The site on this YqeY-like protein poses a problem of mixed chemistry: its helices and a connecting loop set greasy side chains right beside charged ones. A nanobody has to cover the first kind without burying the second unpartnered. Every structure and binding outcome here is a computed estimate, and none has been measured.

Target sequence: MIYMNLKEQLMADFKQALKDRDETAKNTISLARAAVKQYEVDHREELDDAGIQTLLQKQVKMRNDALSDFEKAGRQDLIDAYKSEIAILKKYLPEQLSTEKIAEIVRETAASMGIEGGKENMGKLMGAVMGKTKGLADGNEVRKQVMAFLG

Starting nanobody: QVQLQESGGGLVQAGGSLRLSCATSTHISNIYLLAWFRQAPGKEREFVAVLLMQYGRTDYANSVKNRFTISRDNAKNTVYLQMNSLKPEDTAVYYCAAILLSALIALSGKPYNWGQGTQVTVSS

Modelled complex:
Amino acid sequence: MIYMNLKEQLMADFKQALKDRDETAKNTISLARAAVKQYEVDHREELDDAGIQTLLQKQVKMRNDALSDFEKAGRQDLIDAYKSEIAILKKYLPEQLSTEKIAEIVRETAASMGIEGGKENMGKLMGAVMGKTKGLADGNEVRKQVMAFLG
Amino acid sequence: QVQLQESGGGLVQAGGSLRLSCATSTHISNIYLLAWFRQAPGKEREFVAVLLMQYGRTDYANSVKNRFTISRDNAKNTVYLQMNSLKPEDTAVYYCAAILLSALIALSGKPYNWGQGTQVTVSS
Repeated sequence: MIYMNLKEQLMADFKQALKDRDETAKNTISLARAAVKQYEVDHREELDDAGIQTLLQKQVKMRNDALSDFEKAGRQDLIDAYKSEIAILKKYLPEQLSTEKIAEIVRETAASMGIEGGKENMGKLMGAVMGKTKGLADGNEVRKQVMAFLG
Repeated sequence: QVQLQESGGGLVQAGGSLRLSCATSTHISNIYLLAWFRQAPGKEREFVAVLLMQYGRTDYANSVKNRFTISRDNAKNTVYLQMNSLKPEDTAVYYCAAILLSALIALSGKPYNWGQGTQVTVSS
């Protein structure tokens, strides 16, 4: 097995998608690589894996936001191609923390800060938990768990 | 900036048909998806139909499936919504909205570009 950074993995997977005639993977990875290139040009810097993952998370979020409007119509099978694009992008992202693990982190963090509840603590607790879950949890899910804890 | 201009709305009796047009200021190949939404007075905006430009795939809300058809004319940079068997509950302002490929590359700002809307009124 050859260890490759994410930029190299994206290139290799793009070439494989071409060979496989996998139109969805080809289009998805091409847009991801274009976003990395545009960011690097605009900011005159080279992104590491964490930076690339940040951009891929934004591409996932943009697709999810668009799909939420379609899913309100009650069609579970709407836009399967775009759900496939999301799945392809998630291959390069770290495994996300479960709801249960996020709740555990909230409880442990609150205990370390002496917080037992109360909405006045929302800012302090939210900030601390976001720091501990950076890149591993959706901010909305973290907020839900913090709000549930504080009551 | 892309400009989207809807046309083709009007008053029609139940059971009738209308074809809405969404003219785009950019070439169709620059569009990731184009969707039609509608909003009736006092209600939230709701999805009607979508065309996935890269794949040519279409999908529809259940309320309009088999009555509405989304299509495109690449030469005219225009997407259509053919609305058949219209019902009074289809009465709404209809909007087209597009996500550009450039929005997925730049990853800044809001992804949708919206038209101004066209009124469709279906009388019983």

Residues are numbered sequentially along each chain, with no antibody scheme. Every swap is made in the nanobody's working design, the best version so far.

## Position 104, histidine

The first variant has histidine in place of Leu104, a CDR3 residue that rests on the target's Met62 and hydrogen-bonds through its backbone to Gln59. Affinity is expected to fall sharply. No reliable binding pose emerges, perhaps because a rigid, polar ring suits this greasy spot poorly.

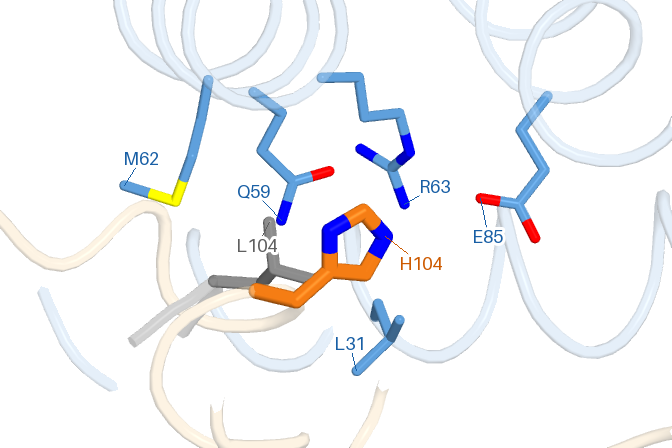
Histidine in place of Leu104, overlaid on the earlier pose near target Gln59 and Met62, with the old side chain gray, the new one orange and target residues blue. Each close-up shows one of several predicted models, with close polar atoms joined by dashes; a bond that most other predictions lack is treated as absent in the text.

## Position 35, isoleucine

Isoleucine goes in place of Ala35 in CDR1, which only grazes the target's Phe70. The swap is expected to reduce affinity. Isoleucine does pack against Phe70, but the nanobody's Leu33 loses that contact, suggesting that the added bulk displaces a neighbor.

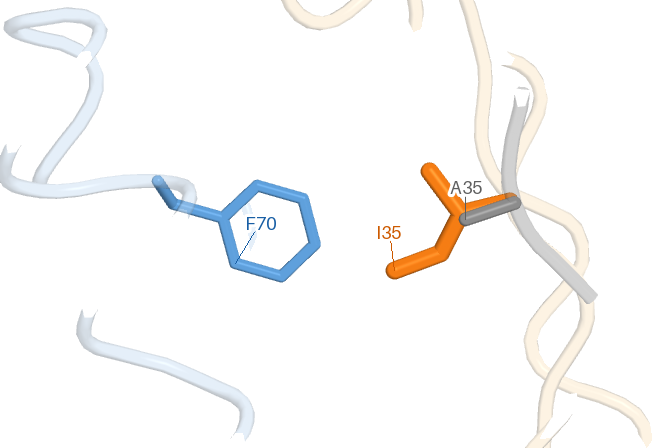
Isoleucine in place of Ala35, beside target Phe70.

## Position 55, aspartate

Next comes aspartate in place of Tyr55. This CDR2 tyrosine lies against the target's Thr24, Ala81, Tyr82 and Glu85, and hydrogen-bonds to Glu85. A large loss of affinity is expected, with no dependable pose. Aspartate removes the ring and probably brings a repelling charge toward Glu85.

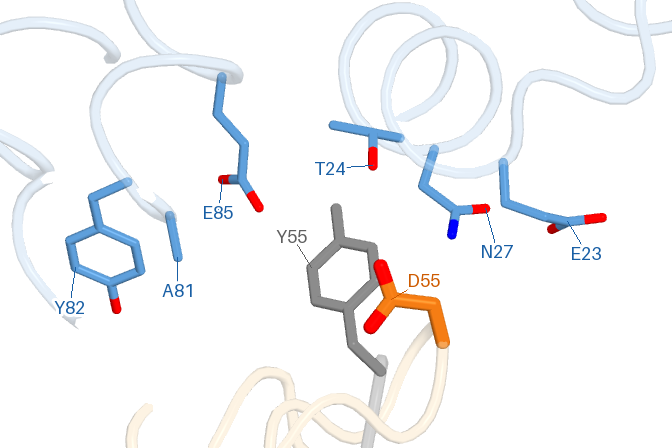
Aspartate in place of Tyr55, near target Thr24, Ala81, Tyr82 and Glu85.

## Position 104, methionine

This variant has methionine in place of Leu104, the residue touching the target's Met62 and Gln59. It is expected to enhance affinity and becomes the working design. Methionine keeps both contacts and reaches the target's Leu31 and Arg63, likely because it is nonpolar and more flexible than leucine or histidine.

Nearby, the nanobody's Tyr32 gains target Leu31 but loses its backbone hydrogen bond to Tyr82. Its Leu33 leaves target Phe70, and its Tyr55 leaves Tyr82.

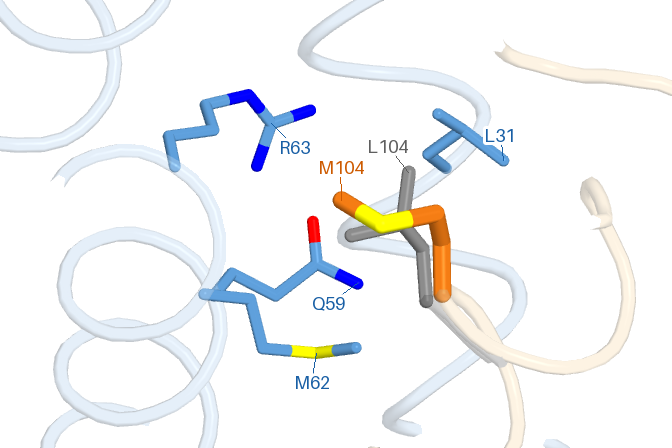
Methionine in place of Leu104, among target Leu31, Gln59, Met62 and Arg63.

## Position 107, proline

Proline is tried in place of Leu107, which nestles from CDR3 among the target's Ala35, Leu55, Lys58 and Gln59. Expected affinity drops. Proline packs only on the target's Met62, apparently too short to fill the leucine's space, and it may also constrain the loop.

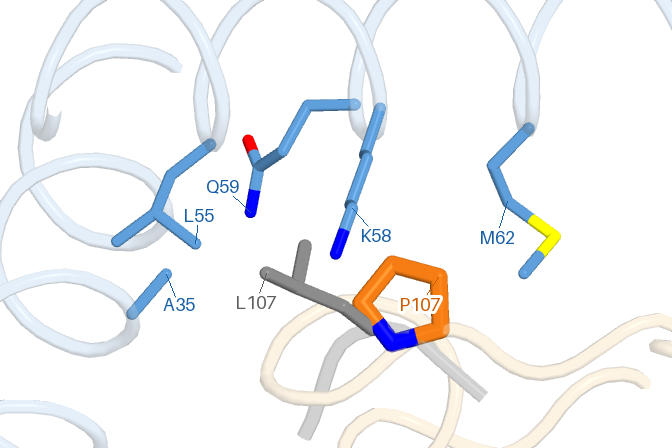
Proline in place of Leu107, with target Ala35, Leu55, Lys58, Gln59 and Met62.

## Position 107, lysine

Lysine in place of Leu107 alters the same contact with the target's Ala35, Leu55, Lys58 and Gln59. This is expected to reduce affinity greatly. Lysine merely brushes target Tyr39 and Lys58, although the nanobody's Ile105 picks up Ala35. Lost packing and a like charge near Lys58 are plausible causes.

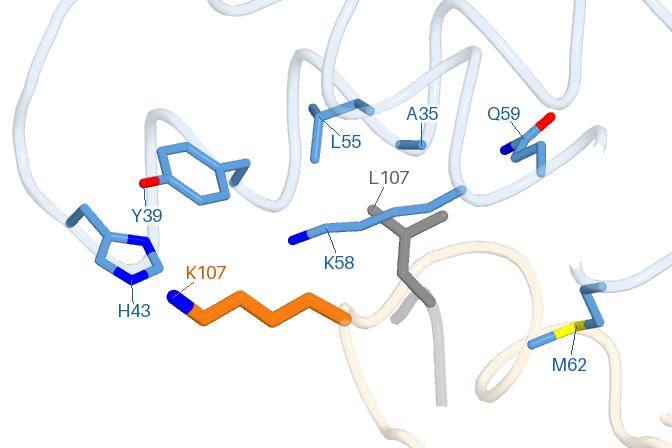
Lysine in place of Leu107, near target Tyr39, Leu55 and Lys58.

## Position 33, valine

In CDR1, valine stands in place of Leu33, which leans on the target's Tyr82. Affinity is expected to hold about level, and the leucine stays. Valine scarcely reaches Tyr82, while the nanobody's Val50 gains target Ile79, which may offset the loss.

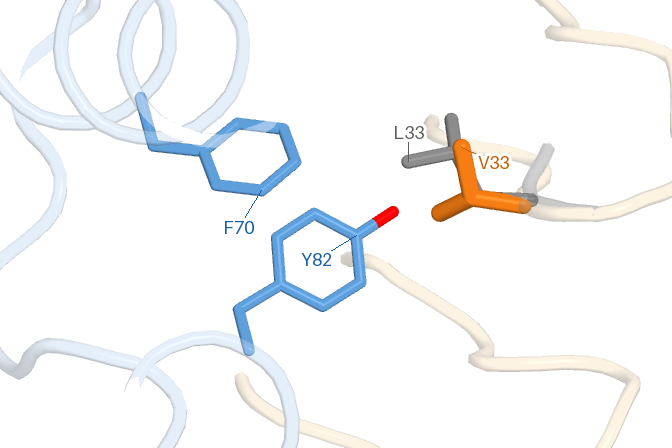
Valine in place of Leu33, with target Phe70 and Tyr82.

## Position 106, leucine

Here the swap is leucine in place of Ala106, a CDR3 residue in faint contact with the target's Gln38. Lower affinity is expected. Yet leucine packs on Gln38, and the nanobody gains contacts with target Arg75, Leu78 and Ile79. These additions do not explain the decline.

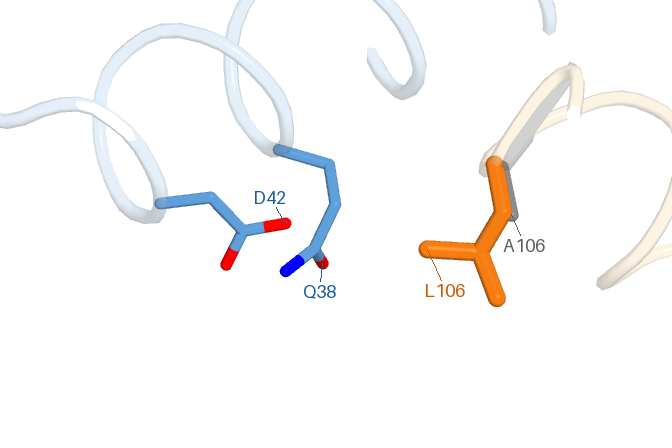
Leucine in place of Ala106, near target Gln38 and Asp42.

## Position 108, asparagine

The variant carries asparagine in place of Ser108, which just skims the target's Met62 from CDR3. It is expected to reduce affinity. Asparagine finds no lasting target contact, but so little is lost that the cause is unclear.

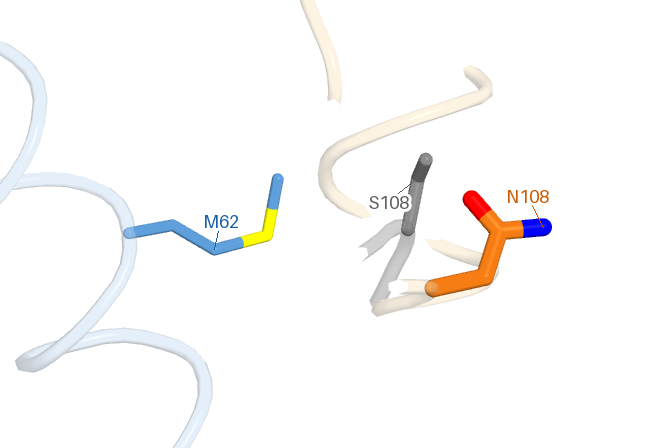
Asparagine in place of Ser108, near target Met62.

## Position 108, aspartate

Aspartate in place of Ser108 revisits that light touch on the target's Met62. Expected affinity is essentially unchanged, so serine remains. Aspartate grazes Met62 much as serine does. Since it resembles asparagine in shape, size alone is unlikely to explain their different outcomes.

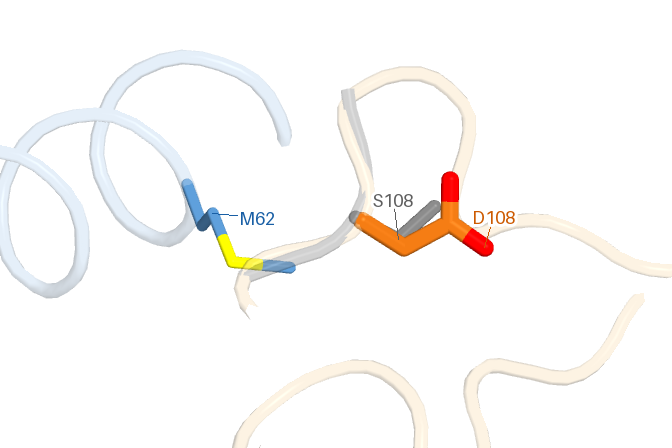
Aspartate in place of Ser108, near target Met62.

## Position 112, tryptophan

Tryptophan goes in place of Tyr112, a CDR3 residue loosely adjoining the target's Ala66, Asp69 and Phe70. No real change in affinity is expected, and tyrosine is retained. Tryptophan hydrogen-bonds to Asp69 and packs on Phe70, so either aromatic seems to fit, though the closer contacts bring no clear gain.

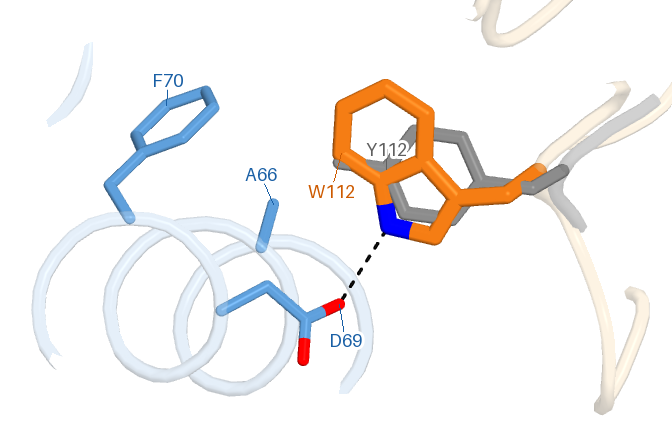
Tryptophan in place of Tyr112, with target Ala66, Asp69 and Phe70.

## Position 111, threonine

With threonine in place of Pro111, CDR3 changes at another contact with the target's Met62. The swap is expected to reduce affinity. Threonine hardly meets Met62, and proline's ring probably supplies both nonpolar surface and loop stiffness.

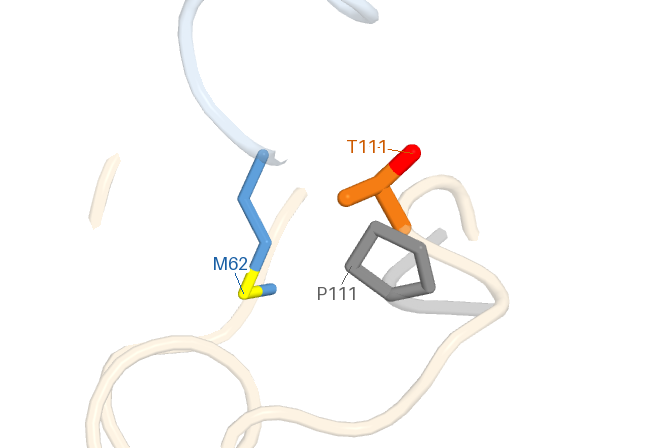
Threonine in place of Pro111, beside target Met62.

## Position 101, isoleucine

This variant puts isoleucine in place of Leu101, which sits against the target's Leu31 in the CDR3 patch. Affinity is expected to stay much the same, and leucine is kept. Isoleucine touches Leu31 only lightly, but its similar size and greasiness appear sufficient.

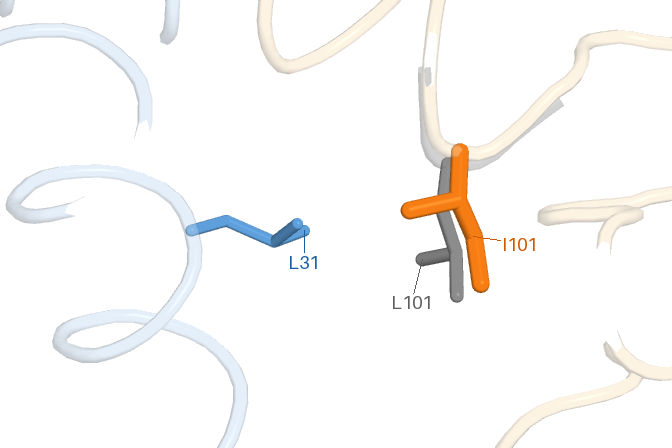
Isoleucine in place of Leu101, beside target Leu31.

## Position 101, threonine

Threonine in place of Leu101 changes the same partner of the target's Leu31. Expected affinity falls steeply, and no trustworthy pose is found. Isoleucine shares threonine's branching near the backbone, so smaller size and the polar hydroxyl are the likelier problems.

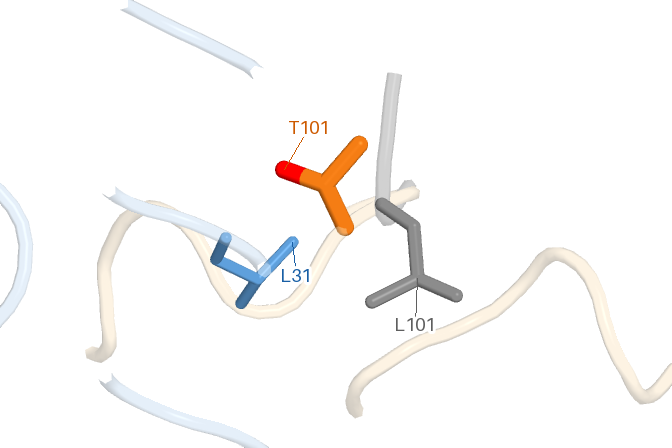
Threonine in place of Leu101, overlaid on the earlier pose beside target Leu31.

## Position 32, glycine

Glycine comes in place of Tyr32. This CDR1 residue packs on the target's Leu31 and Tyr82 and hydrogen-bonds to Arg63 and Glu85. The swap is expected to reduce affinity severely, leaving the pose uncertain. Losing the side chain presumably removes both kinds of contact and may loosen the loop.

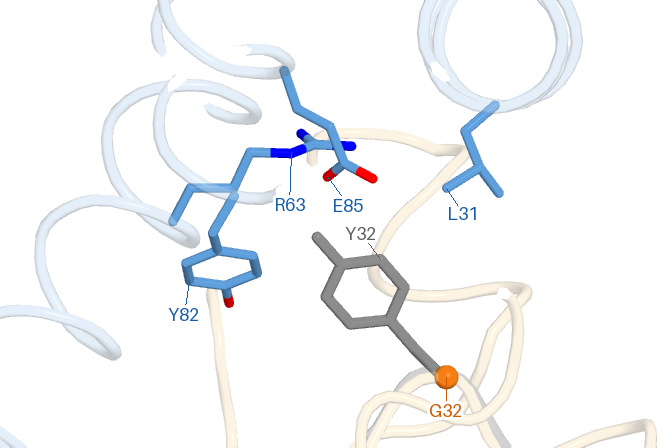
Glycine in place of Tyr32, overlaid on the earlier pose among target Leu31, Arg63, Tyr82 and Glu85.

## Position 112, asparagine

Now asparagine is tried in place of Tyr112, at the fringe of the target's Ala66, Asp69 and Phe70. Much lower affinity is expected. Asparagine hydrogen-bonds to Asp69, while target Phe70 trades the nanobody's Val50 for Leu33 and Phe37. Tryptophan makes a bond to Asp69 too, so the missing aromatic bulk probably matters more.

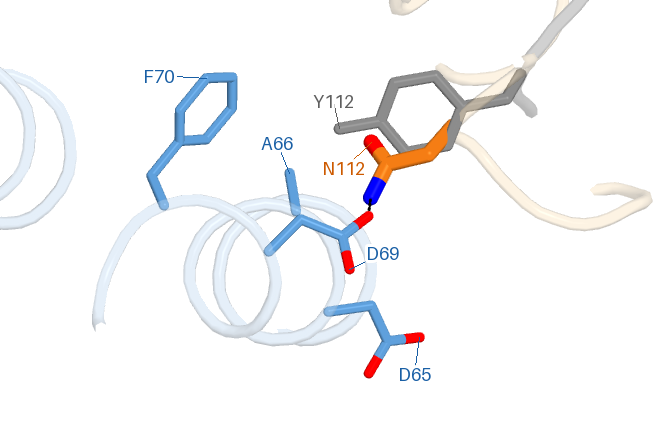
Asparagine in place of Tyr112, with target Ala66, Asp69 and Phe70.

## Position 59, tyrosine

In CDR2, tyrosine goes in place of Asp59, which lies against the target's Ile79. An enhancement of affinity is expected, and this variant becomes the working design. Tyrosine covers both Leu78 and Ile79 on the target's loop. A ring likely suits this greasy pair better than a carboxylate, especially with target Asp77 and Asp80 nearby.

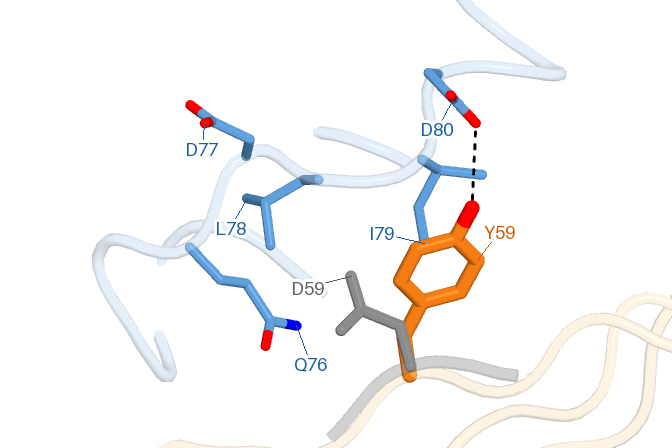
Tyrosine in place of Asp59, beside target Asp77, Leu78, Ile79 and Asp80.

## Position 112, asparagine with Tyr59

Asparagine in place of Tyr112 returns in the updated design, where the tyrosine grazes the target's Asp69 and Phe70. Again, affinity is expected to drop heavily. The bond to Asp69 recurs, and the nanobody gains target Asn27 and Asp77. However, its Tyr32, Val50 and Leu52 lose target Arg63, Phe70 and Tyr82, respectively, suggesting that the ring at 112 helps seat the wider interface.

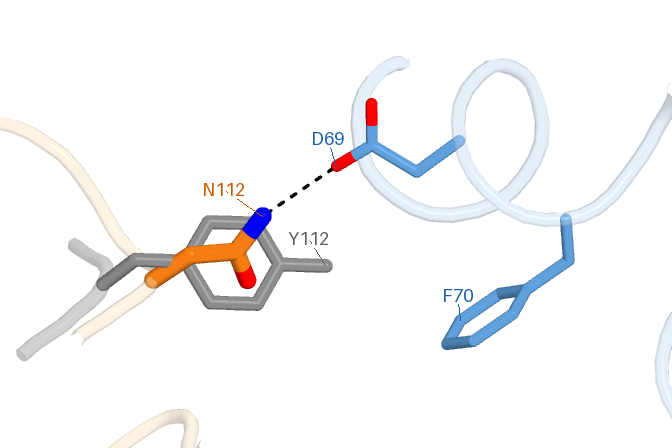
Asparagine in place of Tyr112, near target Asp69 and Phe70.

## What the target favors

The best design overall has methionine in place of Leu104 and tyrosine in place of Asp59. Its interface is confidently modelled, and it is expected to have higher affinity than the starting nanobody.

Final nanobody: QVQLQESGGGLVQAGGSLRLSCATSTHISNIYLLAWFRQAPGKEREFVAVLLMQYGRTYYANSVKNRFTISRDNAKNTVYLQMNSLKPEDTAVYYCAAILLSAMIALSGKPYNWGQGTQVTVSS

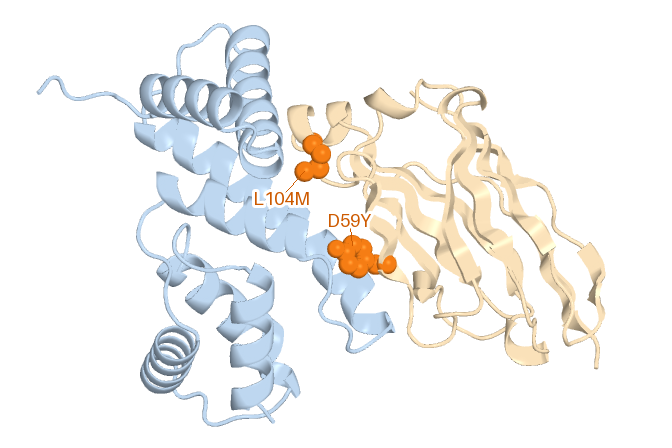
The final complex, with the target pale blue, the nanobody pale orange and the changed side chains as orange spheres.

The predictions favor nonpolar CDR3 side chains across the target's Leu31, Leu55 and Met62: leucine or isoleucine at nanobody position 101, flexible methionine at 104, leucine at 107 and proline at 111. Ile105 also contacts this face, though it goes untested.

They also favor aromatics at four nanobody positions. Tyr32 and Tyr55 combine packing with hydrogen bonds to target Glu85, Tyr59 covers target Leu78 and Ile79, and tyrosine or tryptophan at 112 adjoins target Phe70.

In these models, the swaps to avoid are polar or charged residues in the greasy CDR3 patch, proline at 107, small replacements for the aromatics, and extra bulk at the nanobody's Ala35 or Ala106. Positions 33 and 108 allow some variation, though asparagine at 108 is disfavored. An added contact alone does not reliably raise predicted affinity.